# Mutating an antibody Fv against bacterial DNA polymerase beta subunit

Target, the bacterial DNA polymerase beta subunit (possibly a single domain): MGTYKEVAIEMTTLSTNTISTASPLDIQRIVEICRHYGVAMVGLFGSQARGTANAQSDIDLLVRFAAPTSLLKAIALEQELETALGRHVDLLTEAALNPYLRANIISDLRVLYEAI

Starting Fv, numbered sequentially along each chain: VH: DVQLQESGPSLVKPSQTLSLTCSVTGDSITNSYWSWIRKFPGNRLEYMGYVSKRGLTVYNPSLKSRISITRDTSKNQYYLDLNSVTTEDTATYYCANVPFDYWGQGTLVTVSA VL: DIVLTQSPATLSVTPGNSVSLSCRASQSINDDLHWYQQKSHESPRLLIKYASELASGIPSRFSGSGSGTDFTLSINSVETEDFGMYFCQQDLYEQLTFGGGTKLEIK

Predicted complex (target, then binder):
């Protein structure tokens, strides 16, 4: 287990009688699934990262894998995230970025997990 | 029940552009990854490329200078353009999703003078 | 490029017998190897994904094994509907390649 940086959206303080419905994203779940697939960094971008998302907004994720990874496994990760979150997920790999796209995404990027 | 159907010319002359359409029903093309694959005489299969859910394309490097994959989300169609064809581009062309569990029936394209 | 070499090129078998088809990769591809069947005048059909996982709706007489560079598709008790072409395919590095195929035909 390497050193990593993890940013989590903390649920509001809960009592046994209160369940937060305001957790629009289950960050822990996203990170757990991504780590199972060998992801070294996962970040949120787009409307979710900017705080402009609504309940129907896509979840835009940038990932970097620790080792060369199959296309089908990358698509399987995206599908597993969609199933777990109940939301449409757009997964972008860091290797697929062109310079223009990279600049736009990095400006919004909110890193949820990164191994060092 | 996703269905894919290829359409386009069956005969193309050398040096022209081969253009094919894949019509998709049963799902929006923005929900999946979509590819083109071809089968040459002698049964060799070649992966050509895909378009992502975001509309980004990734091509087989051997075709990179000649291939273009595009889509029209309003028609729920995606397209193959292959430039500067030769007789060696004669093949049956398939559209398919990624991970390749839905395929079109295939369309034979012959490149001949 | 990663080259997939399938052998034999043709395999003749009497229905009821079992066969094994080989696919060898030019470099390690972990378990990122998939198998397809294509019968005459049909589109390819996914059989096995990730070397050994049976695809949905595929009979249990099909199985896959191997990792790294050496992979095998096995068919226990070949049935008449099983004749046709078999292809392996890898997708590591987003450069999908297919093997040259093995033709399974009636003896």
């Amino acid at each position: 287990m390497g050193t990593y940086k993890e940013v989590a959206i903390e649920m509001t303080t809960l009592s046994t009688n209160t369940i937060s419905t305001a957790s629009p994203l289950d960050i822990q779940r996203i990170v757990e699934i991504c780590r199972h697939y060998g992801v070294a960094m996962v970040g949120l971008f787009g409307s979710q990262a900017r705080g402009t998302a609504n309940a129907q907004s896509d979840i835009d994720l940038l990932v970097r894998f620790a080792a060369p990874t199959s296309l089908l496994k990358a698509i399987a990760l995206e599908q597993e995230l969609e199933t777990a979150l109940g939301r449409h997920v757009d997964l972008l790999t860091e290797a697929a970025l062109n310079p223009y796209l990279r600049a736009n995404i990095i400006s919004d990027l909110r890193v949820l997990y990164e191994a060092i | 029940d996703v269905q894919l159907q290829e359409s386009g010319p069956s005969l193309v002359k050398p040096s022209q552009t081969l253009s094919l359409t894949c019509s998709v029903t049963g799902d929006s093309i923005t929900n999946s990854y979509w590819s083109w694959i071809r089968k040459f005489p002698g049964n060799r299969l070649e992966y050509m490329g895909y378009v992502s859910k975001r509309g980004l394309t990734v091509y087989n490097p051997s075709l990179k200078s000649r291939i273009s994959i595009t889509r029209d989300t309003s028609k729920n169609q995606y397209y193959l353009d292959l430039n500067s064809v030769t007789t060696e581009d004669t093949a049956t062309y398939y559209c398919a999703n990624v991970p390749f569990d839905y395929w079109g029936q295939g369309t034979l394209v012959t490149v001949s003078a | 490029d990663i080259v997939l070499t399938q052998s034999p090129a043709t395999l003749s078998v009497t229905p009821g017998n079992s066969v094994s088809l080989s696919c060898r990769a030019s470099q390690s591809i972990n378990d990122d190897l998939h198998w397809y069947q294509q019968k005459s005048h049909e589109s390819p059909r996914l059989l096995i994904k990730y070397a050994s996982e049976l695809a949905s709706g595929i009979p249990s007489r099909f199985s896959g094994s191997g990792s790294g560079t050496d992979f095998t598709l096995s068919i226990n008790s070949v049935e008449t509907e099983d004749f046709g072409m078999y292809f392996c395919q890898q997708d590591l590095y987003e450069q999908l390649t297919f093997g040259g195929g093995t033709k399974l035909e009636i003896k």

All complexes here are computer models, and all binding outcomes are predictions drawn from them, not measurements.

## 1. Heavy N31H + light Y93S

The prediction is essentially unchanged, so the starting design remains the incumbent, the best so far. In CDR-H1, heavy His31 reaches target His88, where the asparagine had no lasting partner. In CDR-L3, light Ser93 gives up the tyrosine's contact with target Pro68. Gain and loss may cancel, or neither may matter much.

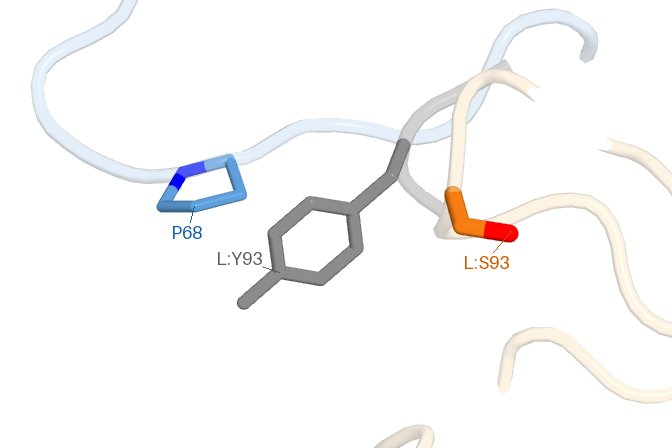
Light Y93S beside target Pro68, with the old side chain gray, the new one orange and target residues blue. Throughout, dashed lines are the polar contacts of just the one model drawn; some don't hold up in repeat predictions, and the text doesn't count them.

## 2. Heavy R54H + light L92K

This pair comes out behind in the prediction and is dropped. Heavy Arg54, in CDR-H2, forms a salt bridge with target Asp60. The shorter, mostly neutral histidine loses it and lies against target Asp90 and Leu92. Light Leu92 rests on target Pro68 and Thr69, whereas lysine only grazes that loop, and light Leu96 loses target Leu71. Either mutation could be responsible.

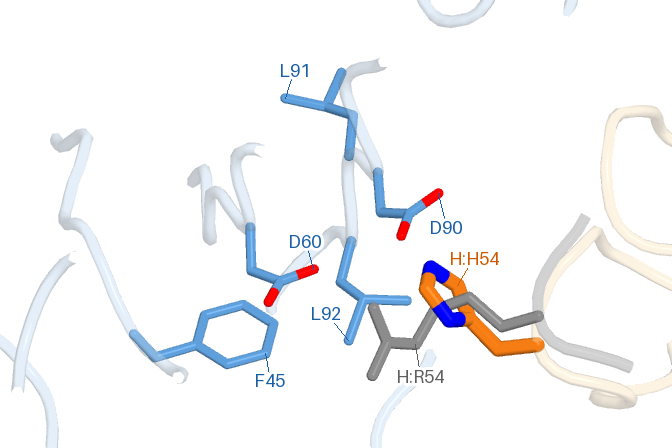
Heavy R54H among target Asp60, Asp90 and Leu92.

## 3. Heavy K53L + heavy R54Q

The change is computed to be unfavorable. Heavy Lys53 bridges to target Glu78 and Glu82 and hydrogen-bonds to the backbone of target Val89. Leucine keeps only a nonpolar contact with Glu78. Heavy Gln54 still reaches target Asp60, but through a neutral hydrogen bond. Removing positive charge from this acidic patch is a plausible cause, and the incumbent stays.

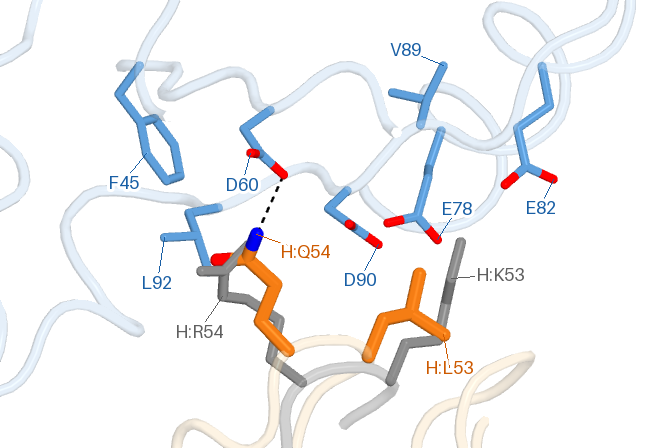
Heavy K53L + heavy R54Q with target Asp60, Glu78, Glu82, Val89 and Asp90.

## 4. Light D32N + light L96P

These mutations come out far behind in the prediction. In the incumbent, light Asp32 of CDR-L1 pairs with target Lys73, and light Leu96 touches target Leu71. The mutant cannot be placed reliably on the target, so its contacts offer no explanation. On chemical grounds, asparagine removes a complementary charge and proline could distort CDR-L3.

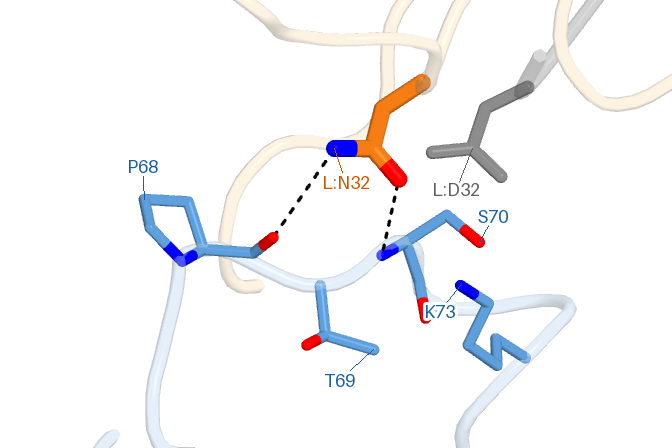
Light D32N with target Ser70 and Lys73.

## 5. Heavy R54H + light D32Q

The computed effect is unfavorable. Heavy His54 hydrogen-bonds to target Asp90 but lacks the arginine's bridge to target Asp60. Light Gln32 stays against target Ser70 and loses target Lys73. Neighboring light Asp31 also loses its bridge to that lysine, and light Asp91 its hydrogen bond to Ser70. Removing one charge may thus unsettle a wider network, although R54H could share the blame.

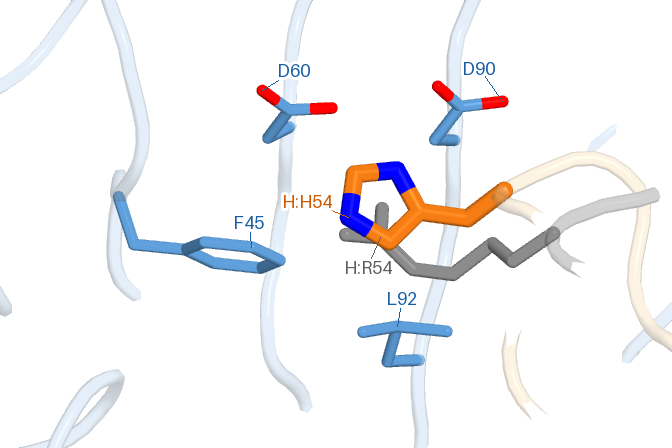
Heavy R54H near target Phe45, Asp60, Asp90 and Leu92.

## 6. Heavy Y50L + light D91E

The pair is computed to be strongly unfavorable. Heavy Tyr50 lies against target Leu71, which the smaller leucine hardly reaches. Light Asp91 hydrogen-bonds to target Ser70 and to the backbone of target Leu71 and Leu72. Glutamate, one methylene longer, keeps only the Ser70 hydrogen bond. Heavy Val98, heavy Phe100 and light Tyr50 also lose contact with these target leucines, suggesting that the fit around them loosens.

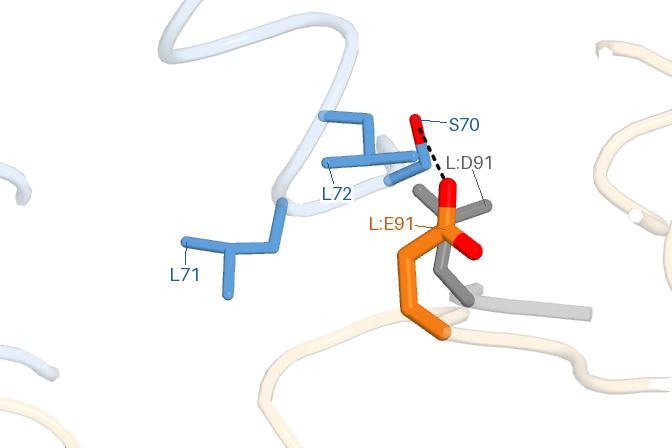
Light D91E against target Ser70, Leu71 and Leu72.

## 7. Heavy Y33S + light L92I

The prediction is about level, and the incumbent is kept. Heavy Tyr33 touches target Ile75 and hydrogen-bonds to target Glu78, while serine merely brushes Ile75. Light Ile92 preserves the leucine's contacts with target Pro68 and Thr69. New contacts, including heavy Leu56 with target Leu101, may compensate, or the tyrosine may matter less than its appearance suggests.

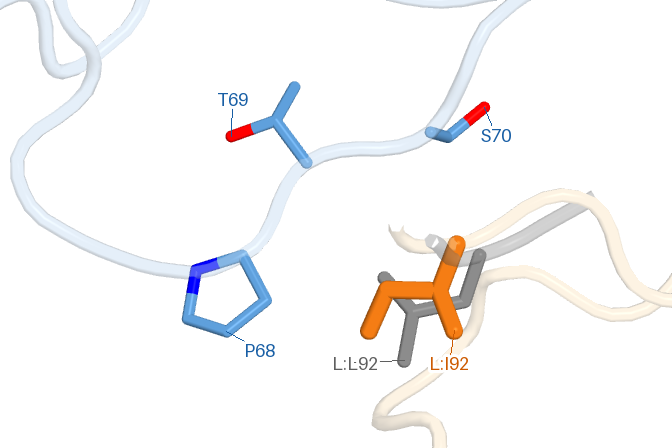
Light L92I beside target Pro68, Thr69 and Ser70.

## 8. Heavy K53R + light Y93N

This design comes out ahead in the prediction and becomes the incumbent. Heavy Arg53 retains the lysine's bridges to target Glu78 and Glu82 and its bond to the target Val89 backbone. Light Asn93 keeps target Pro68 and adds hydrogen bonds to the backbone of target Thr69, one through its own main chain. Nearby, light Glu94 gains a hydrogen bond to target Thr93, and light Leu92 reaches target Ser70. The new contacts hint at a better-seated CDR-L3, but neither mutation is tested alone.

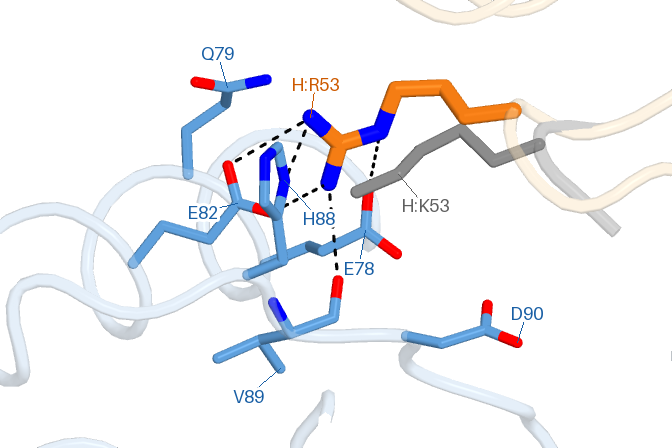
Heavy K53R with target Glu78, Glu82 and Val89.

## 9. Heavy R54E + light L92P

The combination is computed to be unfavorable. In the new incumbent, heavy Arg54 simply lies against target Asp90. Glutamate there brings two negative charges together. Light Pro92 makes only glancing contact with the target Pro68–Ser70 loop that leucine covered, and light Asp31 and Asp32 lose their bridges to target Lys73. Repulsion and a poorer loop fit could both contribute.

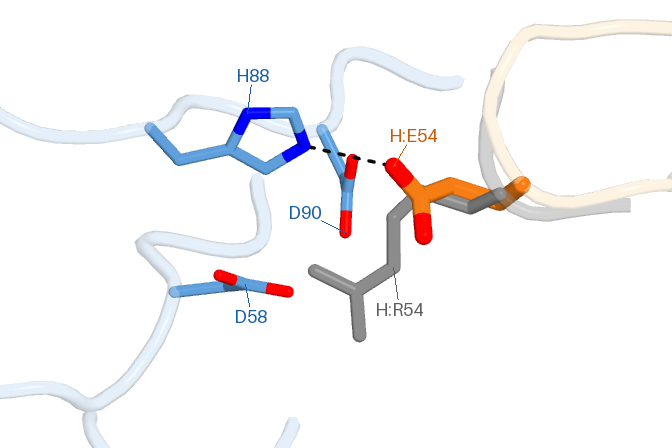
Heavy R54E near target Asp58, His88 and Asp90.

## 10. Heavy Y33F + heavy Y50F

The mutant falls far behind in the prediction. Each mutation removes just a hydroxyl. Heavy Phe33 keeps target Ile75 but loses target Glu78, heavy Phe50 still meets target Leu71, and light Asp91 loses its hydrogen bond to target Ser70. These changes do not readily explain so large a drop. Since Ser33 also lacks the Glu78 bond and is tolerated in step 7, suspicion falls on heavy position 50 or on the combination.

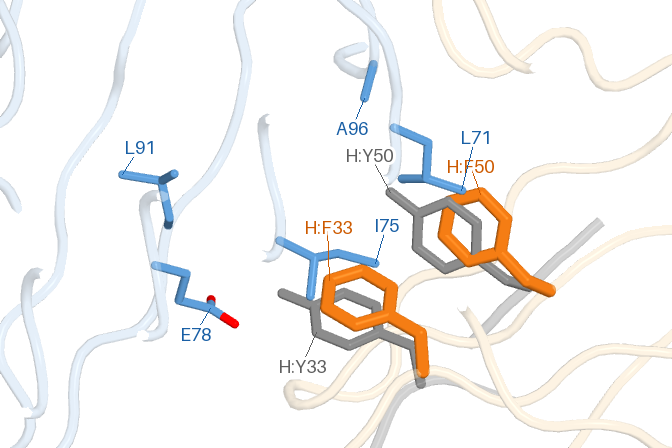
Heavy Y33F + heavy Y50F with target Leu71, Ile75 and Glu78.

## 11. Heavy R54K + heavy V98L

These mutations come out behind in the prediction. Heavy Lys54 adds salt bridges to target Asp58, Asp60 and Asp90. In CDR-H3, however, heavy Val98 touches target Leu71 and Ile75, while leucine keeps only Ile75. Heavy Phe100 and light Tyr50 also lose target Leu72. Disturbed hydrophobic packing may outweigh the new bridges, which often yield little once the cost of shedding water is paid.

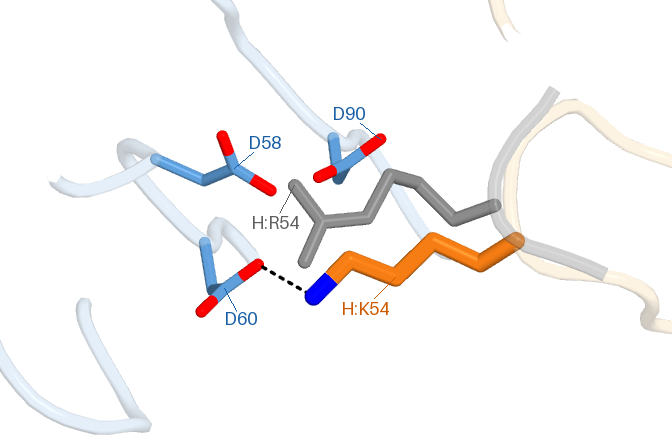
Heavy R54K among target Asp58, Asp60 and Asp90.

## 12. Heavy R54A + heavy L56V

The pair is computed to be favorable and joins the mutations from step 8 in a new incumbent. Heavy Ala54 keeps the contact with target Asp90 using only a methyl group. Heavy Val56 retains the leucine's contact with target Leu101 and adds target Leu92. Smaller side chains may let CDR-H2 settle against this hydrophobic patch, though the credit cannot be divided. A positive charge at heavy position 54 appears dispensable here.

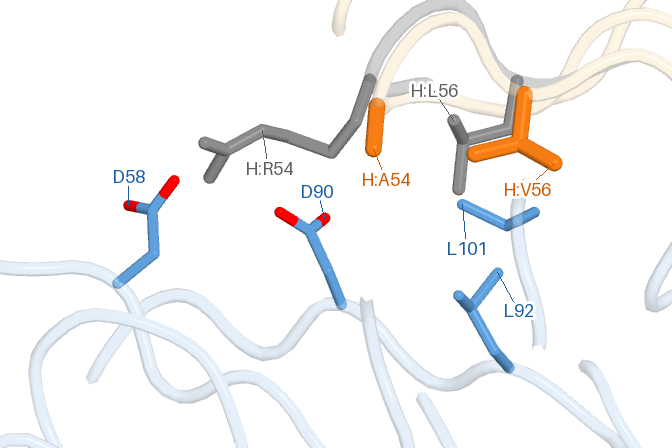
Heavy R54A + heavy L56V with target Asp90, Leu92 and Leu101.

## 13. Heavy V58N + light D32Y

The result is computed to be unfavorable. Heavy Val58 touches target Ala96, whereas polar asparagine finds no stable partner. Light Tyr32 lies along target Thr69 and Ser70 but gives up the bridge to target Lys73, and light Asp31 loses its bridge too, as in step 5. New hydrogen bonds, such as heavy Arg53 to target His88, apparently do not compensate.

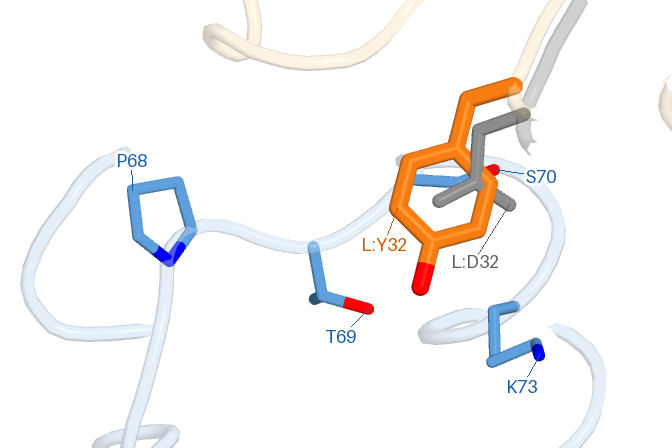
Light D32Y beside target Thr69, Ser70 and Lys73.

## 14. Light D32H + light D91L

The prediction puts this pair far behind. Light His32 only skims target Pro68 and Ser70, and both CDR-L1 bridges to target Lys73 vanish. Light Leu91 keeps the main-chain hydrogen bond to target Leu71, but cannot reproduce the carboxylate's bonds to Ser70 and the target backbone. Heavy Phe100 and light His34 lose target Leu72. Together with step 6, this suggests that light position 91 needs both aspartate's polarity and its short reach.

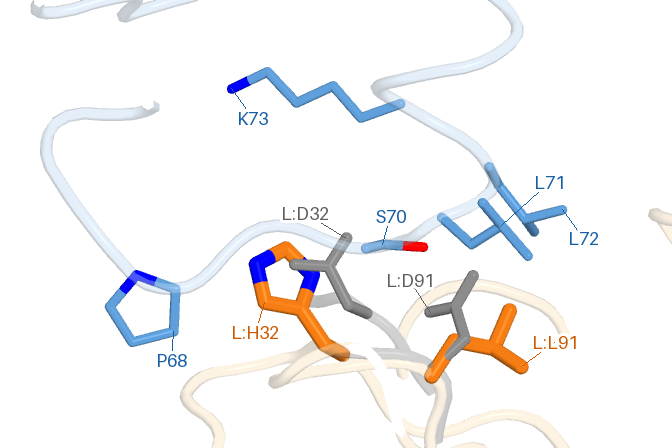
Light D32H + light D91L with target Ser70, Leu71, Leu72 and Lys73.

## 15. Heavy F100S + light L92F

The computed outcome is roughly neutral, leaving the incumbent in place. Heavy Ser100 loses the phenylalanine's contact with target Leu72. Light Phe92 keeps target Pro68 but not Thr69 or Ser70. Heavy Tyr33 trades target Glu78 for Leu71, and light Glu94 gains a main-chain hydrogen bond to target Thr69. Such gains may offset the losses.

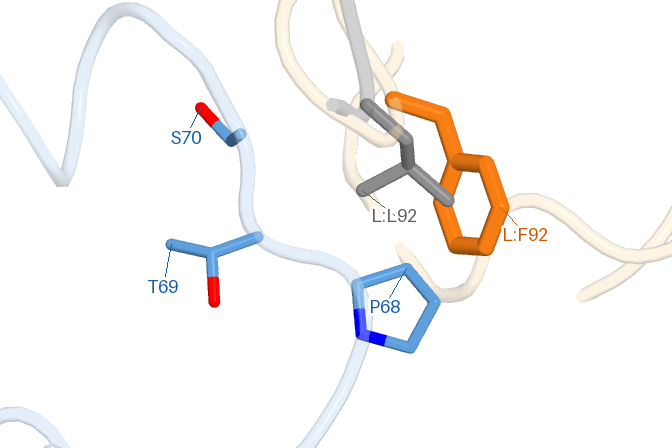
Light L92F beside target Pro68, Thr69 and Ser70.

## What the target wants from a binder

The best design carries heavy K53R + heavy R54A + heavy L56V + light Y93N. It comes out far ahead of the start in the prediction, with a confidently modeled interface.

Final sequence: VH: DVQLQESGPSLVKPSQTLSLTCSVTGDSITNSYWSWIRKFPGNRLEYMGYVSRAGVTVYNPSLKSRISITRDTSKNQYYLDLNSVTTEDTATYYCANVPFDYWGQGTLVTVSA VL: DIVLTQSPATLSVTPGNSVSLSCRASQSINDDLHWYQQKSHESPRLLIKYASELASGIPSRFSGSGSGTDFTLSINSVETEDFGMYFCQQDLNEQLTFGGGTKLEIK

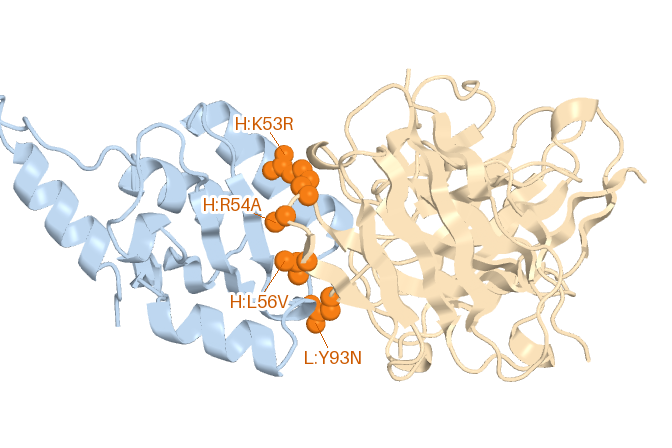
The final complex, with the target pale blue, the binder pale orange and side chains that differ from the start as orange spheres.

Because every step pairs two mutations, preferences at single positions are inferences. The predictions favor keeping a close hydrophobic fit around target Leu71, Leu72 and Ile75, supplied by heavy Tyr50, Val98 and Pro99 and light His34, Tyr50 and Leu96. Heavy Tyr33 and Phe100 touch this patch too, but seem more replaceable.

Around that core, they favor precise polar partners: light Asp91 for target Ser70 and the adjoining backbone, light Asp31 and Asp32 for target Lys73, and a positive side chain at heavy 53, arginine in the best design, for target Glu78 and Glu82. Along target Pro68 and Thr69, they favor a sizable nonpolar residue at light 92 and asparagine at light 93. Small nonpolar residues at heavy 54, 56 and 58 suit the surface formed by target Asp90, Leu92, Ala96 and Leu101.

The predictions argue against replacing heavy Tyr50 or light Asp91, even conservatively, and against removing the charge at light 32 or heavy 53. They also disfavor an acid facing target Asp90, proline at light 92 or 96, and extra salt bridges that come with a looser hydrophobic core.